The target surface covered by the binder in this series was a largely greasy patch, built from strand, helix and loop residues and edged by positively charged arginines. It belongs to a PDZ domain-containing protein from an unclassified Bradyrhizobium. The binder was a nanobody, which met this patch with all three of its CDRs and a few framework residues. The structures and binding effects described here were all computed, not measured, and may be mistaken; whether any of these designs binds is unknown.

Target sequence: MPTPGIAIVAASEAVAARLGTEGLIVVRTAPGSPAERAGIRGVDLSSGTLGDVITAADGKLVRRLSDLTDRIEQIGIGKPVRLSLRCEGGARDADVDIGRAH
Starting nanobody sequence: EVQLQESGGGLVQAGGSLRLSCAASGRTSGLFVMGWFRQAPGKEREFVAEILLSDGITYYADSVKGRFTISRDNAKNTVYLQMNSLKPEDTAVYYCAAIKVGRNRTSYWGQGTQVTVSS

Predicted complex (target, then binder):
């Protein structure tokens, strides 16, 4: 289910558990979305790679989708949320504008 | 360990329909995402559609949205691509692909099935 405000599709908690991943695995971003513009990458079925894992929003741990959506609701449309991201090769932050899902 | 077998390809007139199947066999526990790609002669392989196997969320390339539908039969570890309103530009070899997750992730590809759309 795409998240409101930044338009990502995340993997289920069961998938994260199988991988031993702490955080919200991004499966894909909606085209033209704030998440895509911020460079967030999802799963690439073509190469078989997993994308980014969201580990925190504004410094608060994200373990499940509701952690992220609650934060986005608190911030509101037109403002950024800083996501902490982890991928193969390291960690980074991205500022993502909260907007309408495409 | 996981084998993907496509079926259902063939020759069809423009405007017609075909349903492709991709059956996963072997050690299928942990299949996470499955989908379809296609490759026309002289072109790069392109994404068509994918489905998340846990919750059924789908995603489509713009060129097929509204005409193609991906679905899954969980009991059979089989994914389908219903292709309606086919056009000559849909002519390609269609490949099934999957990612399986466990302690590691592994990807799989089928051998492909030819779809030819004539006018």

In the starting model, the binder's F32 lay against the target's A11, V15, V27, V43 and L50, while L52 sat on V27 and V101 on L19. Binder E50 formed a salt bridge with target R28, and binder R105 formed one with target E88. The starting design served as the first current lead, and each trial was compared with the current lead of its moment.

Trial 1 combined S29F, G30N and V33G, all in CDR1. S29 had hydrogen-bonded to target R18, G30 had lain near R18, and V33 had made slight contact with V43 and L45. In silico, the triple variant's affinity declined sharply relative to the current lead, which was retained. The model gave no reliable placement for the new side chains. Glycine at 33 removed a nonpolar side chain facing nonpolar residues, a possible contributor, but the three effects could not be separated.

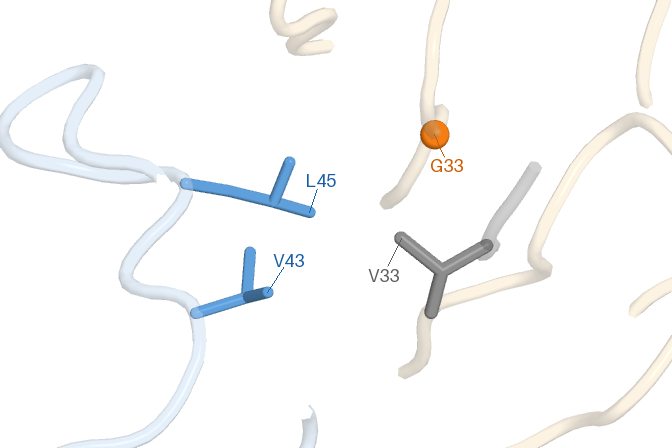
Close-up of V33G, with the old side chain in gray, the new one in orange and target residues V43 and L45 in blue. Throughout, dashed lines are the polar contacts of just the one model drawn; the discussion ignores those that don't recur across predictions.

Trial 2 combined G35L in CDR1, L52F in CDR2 and R103N in CDR3. G35 had only brushed L45, L52 had rested on V27, and R103 had skirted R18. Grafting these substitutions onto the current lead was predicted to loosen its grip on the target severely, so the lead stood. No trustworthy pose emerged. The added bulk at 35 and 52 may have been hard to accommodate, though neither was tested alone here.

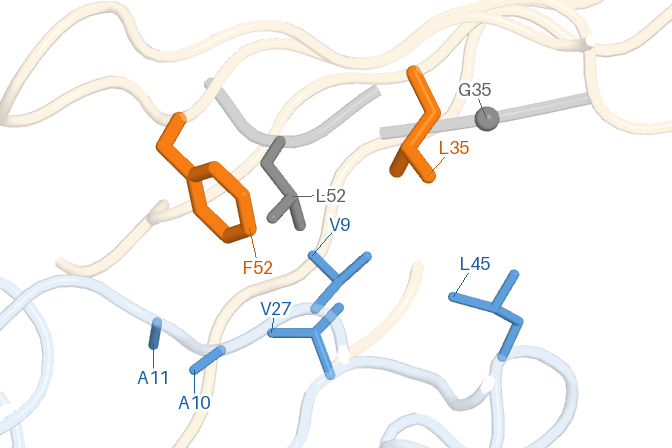
Close-up of L52F and G35L near target residues V9, V27 and L45.

Trial 3 combined G35I with two CDR3 substitutions, A97L and A98F. All three original residues were near target L45, and A97 made the firmest contact. Together the substitutions were predicted to hurt binding badly, and the current lead was kept. The contacts of the new side chains could not be modelled with confidence. Each was larger than the one it replaced, so crowding around L45 was a plausible cause, with no single substitution identifiable as responsible.

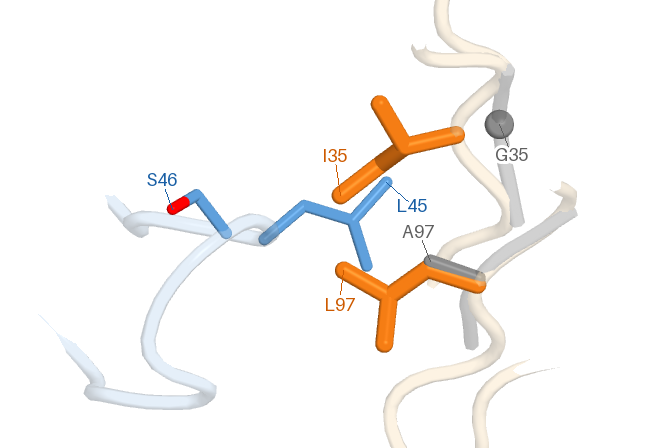
Close-up of A97L and G35I, laid onto the earlier design's pose, near target residues L45 and S46.

Trial 4 tested L52D alone, at the CDR2 position that had covered target V27. Following L52D, the binder–target complex was predicted to show strongly impaired binding, and the current lead was unchanged. The interface was no longer modelled with any certainty. The likely reason was the placing of a negative charge where a nonpolar side chain had met a nonpolar residue.

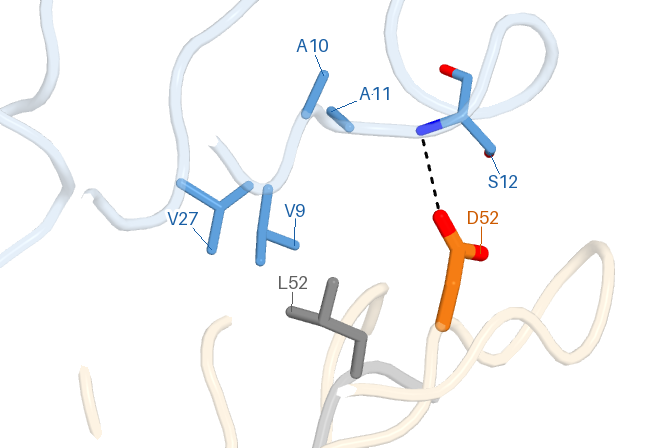
Close-up of L52D near target residues V9, A11 and V27.

Trial 5 combined three CDR3 substitutions: R103Y, R105D and S107R. R103 had passed close to R18, and S107 close to G48. R105 had done much more, with a hydrogen bond to the backbone of G48, contact with T49 and L50, and the salt bridge to E88. In silico, the variant's affinity fell far below that of the current lead, which was carried on. No dependable contacts were obtained. R105D reversed the charge facing E88, which may have contributed to the loss, but the other two substitutions could not be excluded.

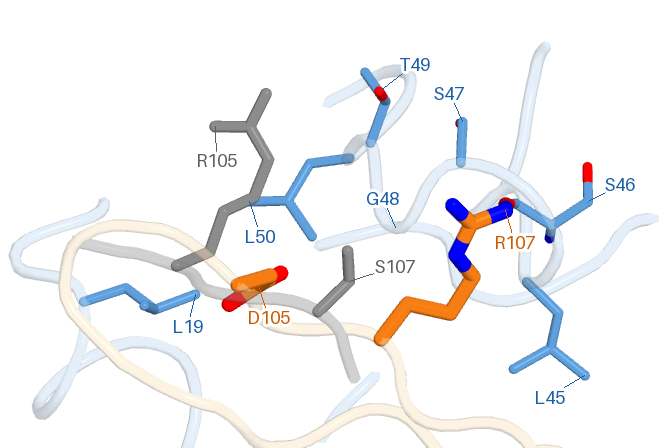
Close-up of R105D and S107R near target residues G48, T49 and L50.

Trial 6 tested R105L alone, replacing the same arginine and its contacts with G48, T49, L50 and E88. Grafting R105L onto the current lead was predicted to improve its grip on the target, and the variant became the new lead. L105 rested on L19, G48 and L50, and nearby V101 gained contact with V15. The salt bridge was gone, but a nonpolar side chain probably suited L19 and L50 better.

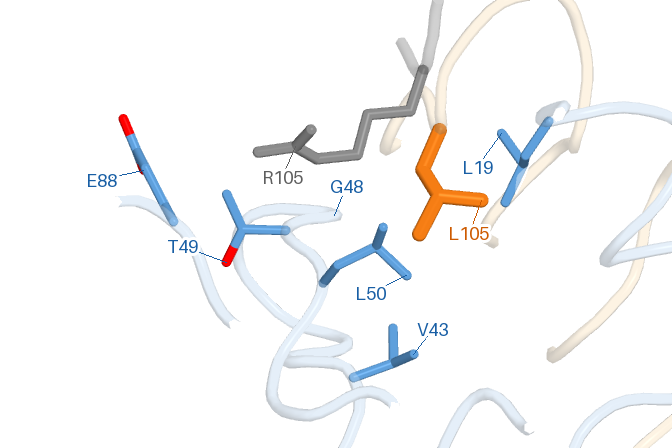
Close-up of R105L near target residues L19, G48, L50 and E88.

Trial 7 combined I57W in CDR2 with A98M and V101Q in CDR3. I57 had covered M1, P2 and V9, A98 had lain near L45, and V101 had touched V15, R18 and L19. The trio was predicted to hurt binding, and the current lead remained. W57 kept its contacts and added R28, while Q101 kept all of its own. Elsewhere, F32 lost V27, and Y59 exchanged V9 for P31. A polar glutamine between V15 and L19 may have been costly, but this was not isolated.

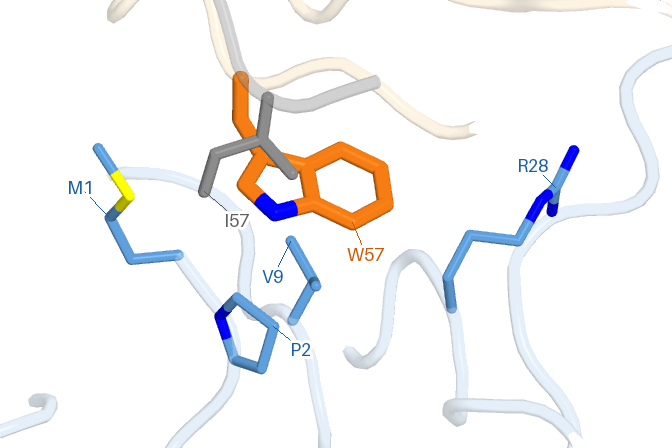
Close-up of I57W near target residues M1, P2, V9 and R28.

Trial 8 combined L52I, I57L and I99L. L52 had covered V27, I57 had covered M1, P2 and V9, and I99 had touched L45 and G48. Following these substitutions, the complex was predicted to show essentially unchanged binding, and the current lead was not replaced. I52 added V9, L57 kept its contacts, and L99 exchanged L45 for V43. L105 gained T49, whereas F32 lost A11 and V27, and Y59 lost V9. The exchanged side chains were alike in size and polarity, which fits the small net effect.

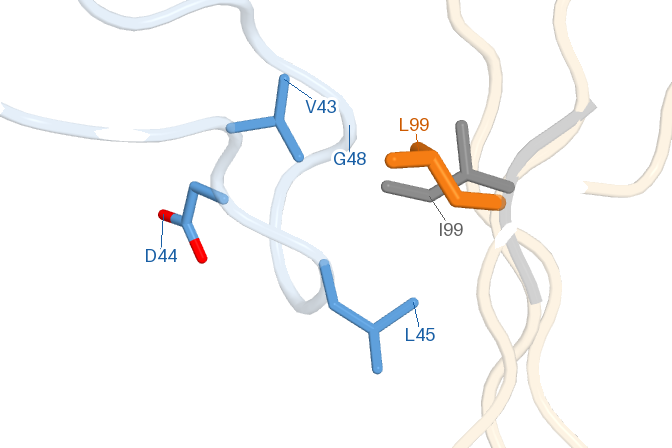
Close-up of I99L near target residues V43, L45 and G48.

Trial 9 combined D55M, A98M and L105W. D55 had hydrogen-bonded to the backbone of M1, A98 had lain near L45, and L105 had rested on L19, G48 and L50. In silico, the variant's affinity dropped steeply relative to the current lead, which was retained. Its pose could not be trusted. Loss of the aspartate's hydrogen bond and the much larger side chain at 105 were both plausible causes, and the trial did not distinguish them.

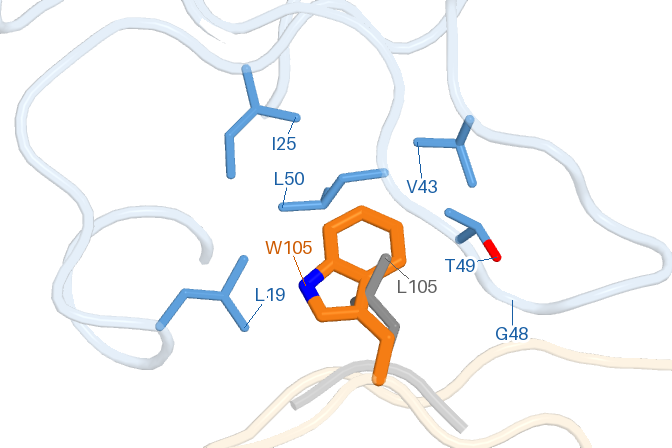
Close-up of L105W near target residues L19, G48 and L50.

Trial 10 tested S107D alone. S107 had run loosely alongside the target loop L45, S46, S47 and G48. Grafting S107D onto the current lead was predicted to weaken its grip on the target greatly, and the lead stayed in place. No credible arrangement was found for D107. The serine's modest contacts did not explain so large a loss; a negative charge unsuited to this uncharged stretch was one possibility.

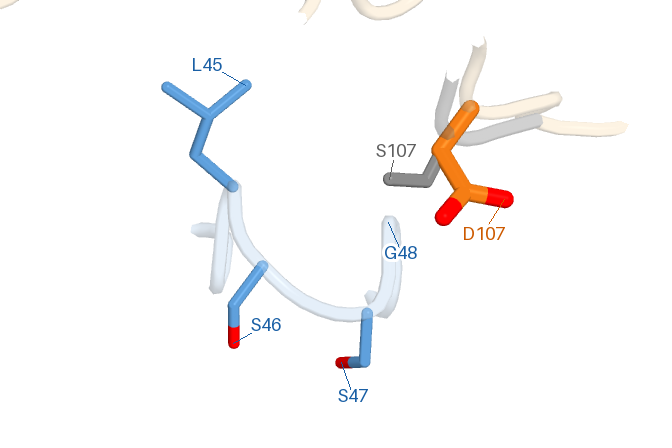
Close-up of S107D near target residues L45, S46, S47 and G48.

Trial 11 tested V101L alone, at the CDR3 position in contact with V15, R18 and L19. The substitution was predicted to hurt binding badly, and the current lead was kept. L101 touched the same three residues, but F32 lost A11 and V27, and Y59 lost V9. The slightly larger side chain may have disturbed its surroundings, though the contacts only partly accounted for the size of the effect.

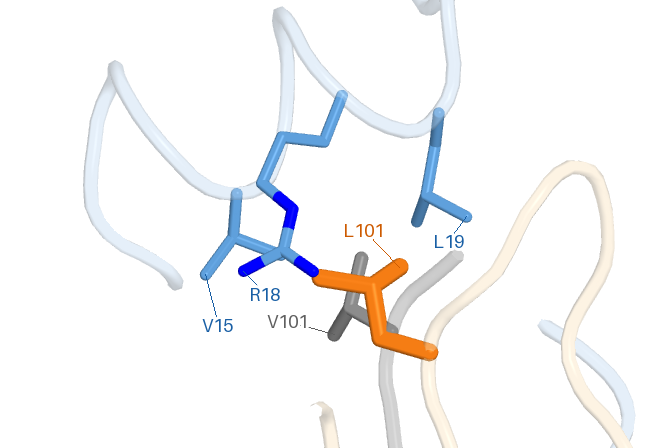
Close-up of V101L near target residues V15, R18 and L19.

Trial 12 combined S29P, V101I and L105P. S29 had lain near R18, V101 had touched V15, R18 and L19, and L105 had met L19, G48 and L50. Following these substitutions, the complex was predicted to show severely impaired binding, and the current lead was unchanged. The model again offered no firm placement. Proline at 105 gave up much of leucine's nonpolar reach, a possible factor, but the trial could not assign the loss.

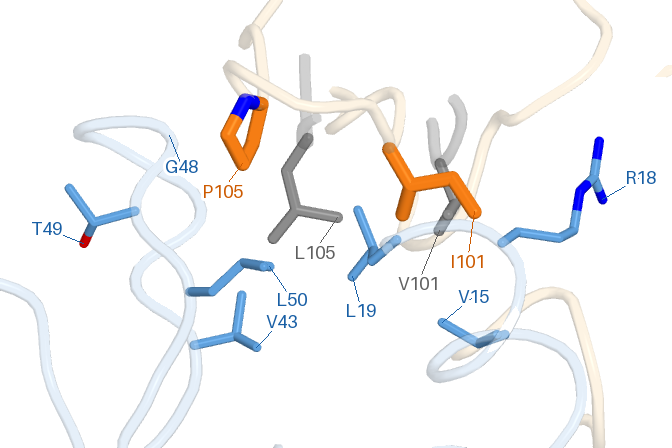
Close-up of L105P and V101I near target residues V15, L19, G48 and L50.

Trial 13 tested G102N alone, at a CDR3 glycine that had come near R18 and L19 without firm contact. In silico, the variant's affinity was about on par with that of the current lead, which was retained. N102 remained at the margin, while the backbone of neighbouring V101 gained a hydrogen bond to R18. The new side chain itself added little contact, consistent with the small effect.

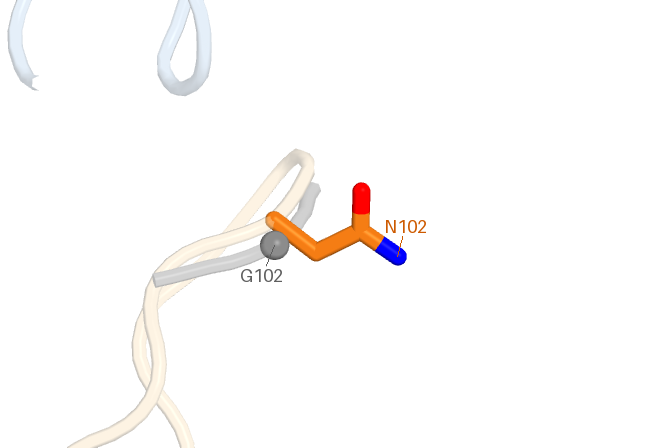
Close-up of G102N, with no target residue close enough to be drawn.

Trial 14 combined S29T, F32W and E50A. S29 had lain near R18, F32 had covered A11, V15 and V27, and E50 had held the salt bridge with R28. Grafting all three onto the current lead was predicted to leave its grip on the target about the same, so the lead stood. W32 kept its contacts and added V43, and F47 gained L45. T29 had no lasting contact, A50 only approached L45, Y59 lost V9 and A97 lost L45. The extra aromatic contact may have offset the lost salt bridge.

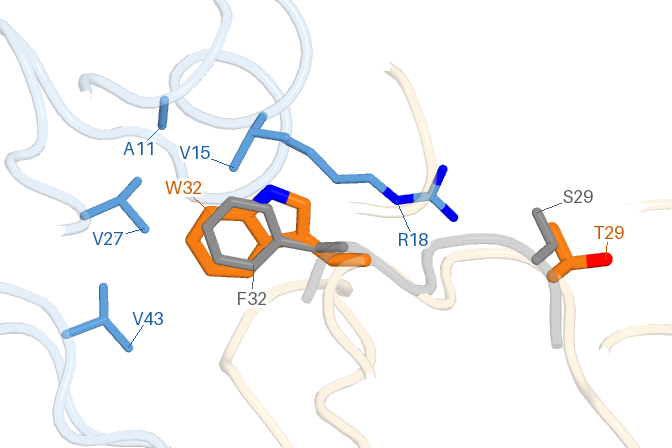
Close-up of F32W and S29T near target residues A11, V15, V27 and V43.

Trial 15 tested V33I alone, at the CDR1 position resting on L45. The substitution was predicted to help binding, and the variant became the new current lead. I33 kept L45 and added V43, while L105 gained T49. The larger nonpolar side chain probably covered more of this nonpolar surface.

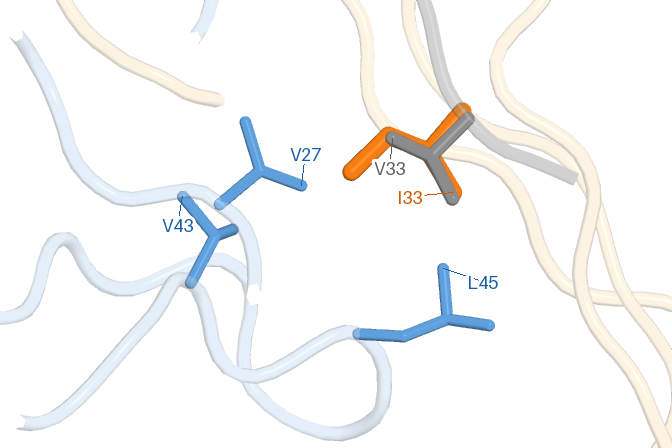
Close-up of V33I near target residues V43 and L45.

Trial 16 tested S107T alone, beside L45, S47 and G48. Following S107T, the complex was predicted to show nearly unchanged binding, and the current lead was not replaced. T107 hydrogen-bonded to the backbone of L45 and G48 and touched S46, but L105 lost T49. Threonine retained serine's hydroxyl group and lack of charge, which fits its being tolerated.

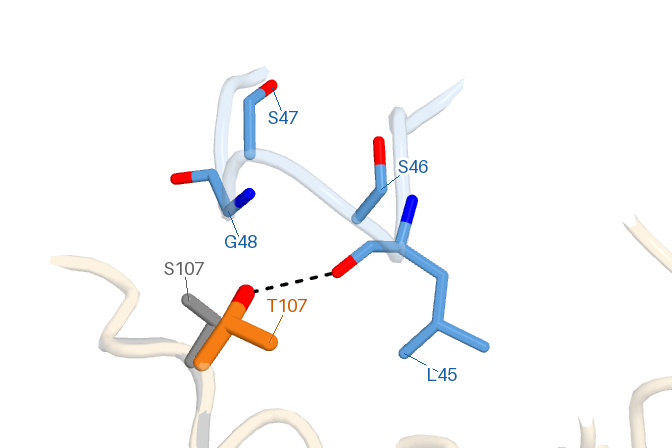
Close-up of S107T near target residues L45, S46 and G48.

Trial 17 tested L52I alone, at the position covering V27. In silico, the variant's affinity was roughly level with that of the current lead, which was kept. I52 still covered V27, though F32 lost A11. The two side chains have the same size and similar nonpolar character, so little change was unsurprising.

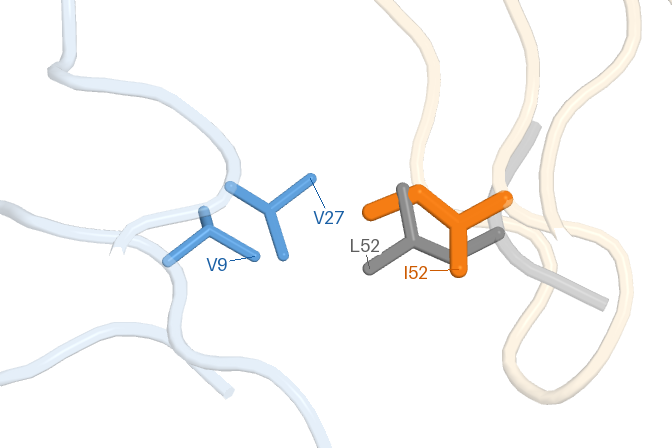
Close-up of L52I near target residues V9 and V27.

Trial 18 combined G30N, S54D and I99L. G30 had lain near R18, S54 had made no steady contact, and I99 had touched L45 and G48. Grafting them onto the current lead was predicted to improve its grip on the target, and the variant became the new lead. N30 hydrogen-bonded to R18 and lay against it, D54 came near S12 and V15, and L99 kept its contacts. I33 lost V43 and L105 lost T49. The polar contact with R18 was the clearest gain, but the credit could not be divided.

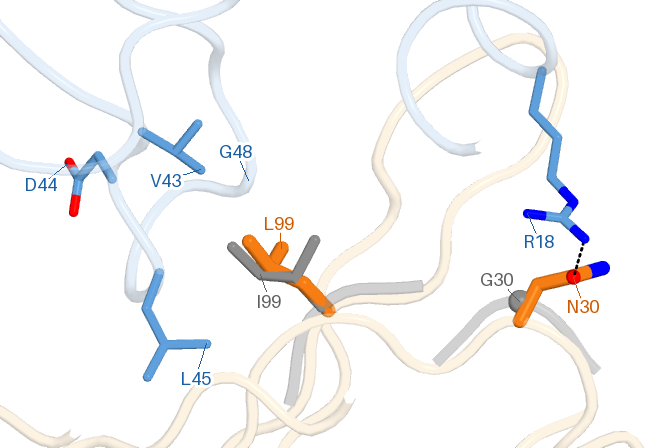
Close-up of I99L and G30N near target residues R18, L45 and G48.

The variant from trial 18 was the best overall, carrying G30N, V33I, S54D, I99L and R105L. Its predicted binding was far better than that of the starting design.

Final nanobody sequence: EVQLQESGGGLVQAGGSLRLSCAASGRTSNLFIMGWFRQAPGKEREFVAEILLDDGITYYADSVKGRFTISRDNAKNTVYLQMNSLKPEDTAVYYCAALKVGRNLTSYWGQGTQVTVSS

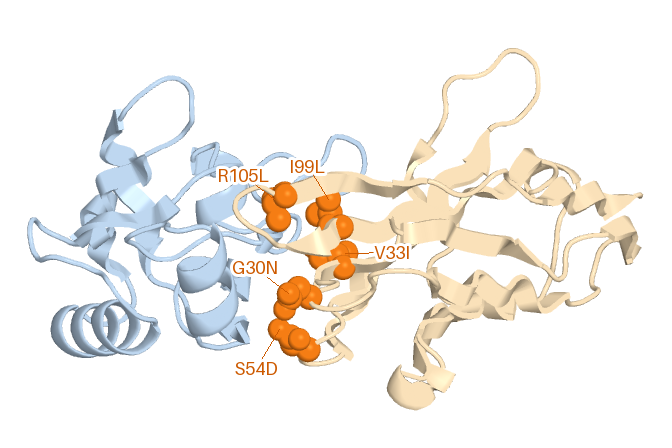
The whole final complex, with the target in pale blue, the binder in pale orange and the side chains that differ from the start as orange spheres.

Taken together, the predictions favored a binder that met this target with well-fitted nonpolar side chains and a few polar contacts at the rim. Binder position 105 favored leucine against L19, G48 and L50; aspartate, tryptophan and proline appeared there only in losing combinations. Position 33 favored isoleucine over valine near L45. Position 52 needed a nonpolar side chain over V27: leucine and isoleucine served about equally, aspartate was strongly disfavored, and phenylalanine failed only in company. Position 101 was best left as valine between V15 and L19, since even leucine was costly. An aromatic residue at 32 covered A11, V15 and V27, and isoleucine at 57 covered P2 and V9.

Among polar positions, asparagine at 30 was promising for R18, and aspartate at 55 was worth keeping for its hydrogen bond to the backbone of M1, although neither was tested alone. Glutamate at 50 paired with R28, yet a combination lacking it held level. Position 107 called for a small, uncharged polar residue and not aspartate. Bulk at 35 was best avoided as a precaution, because both larger residues tried there came in combinations that fared badly.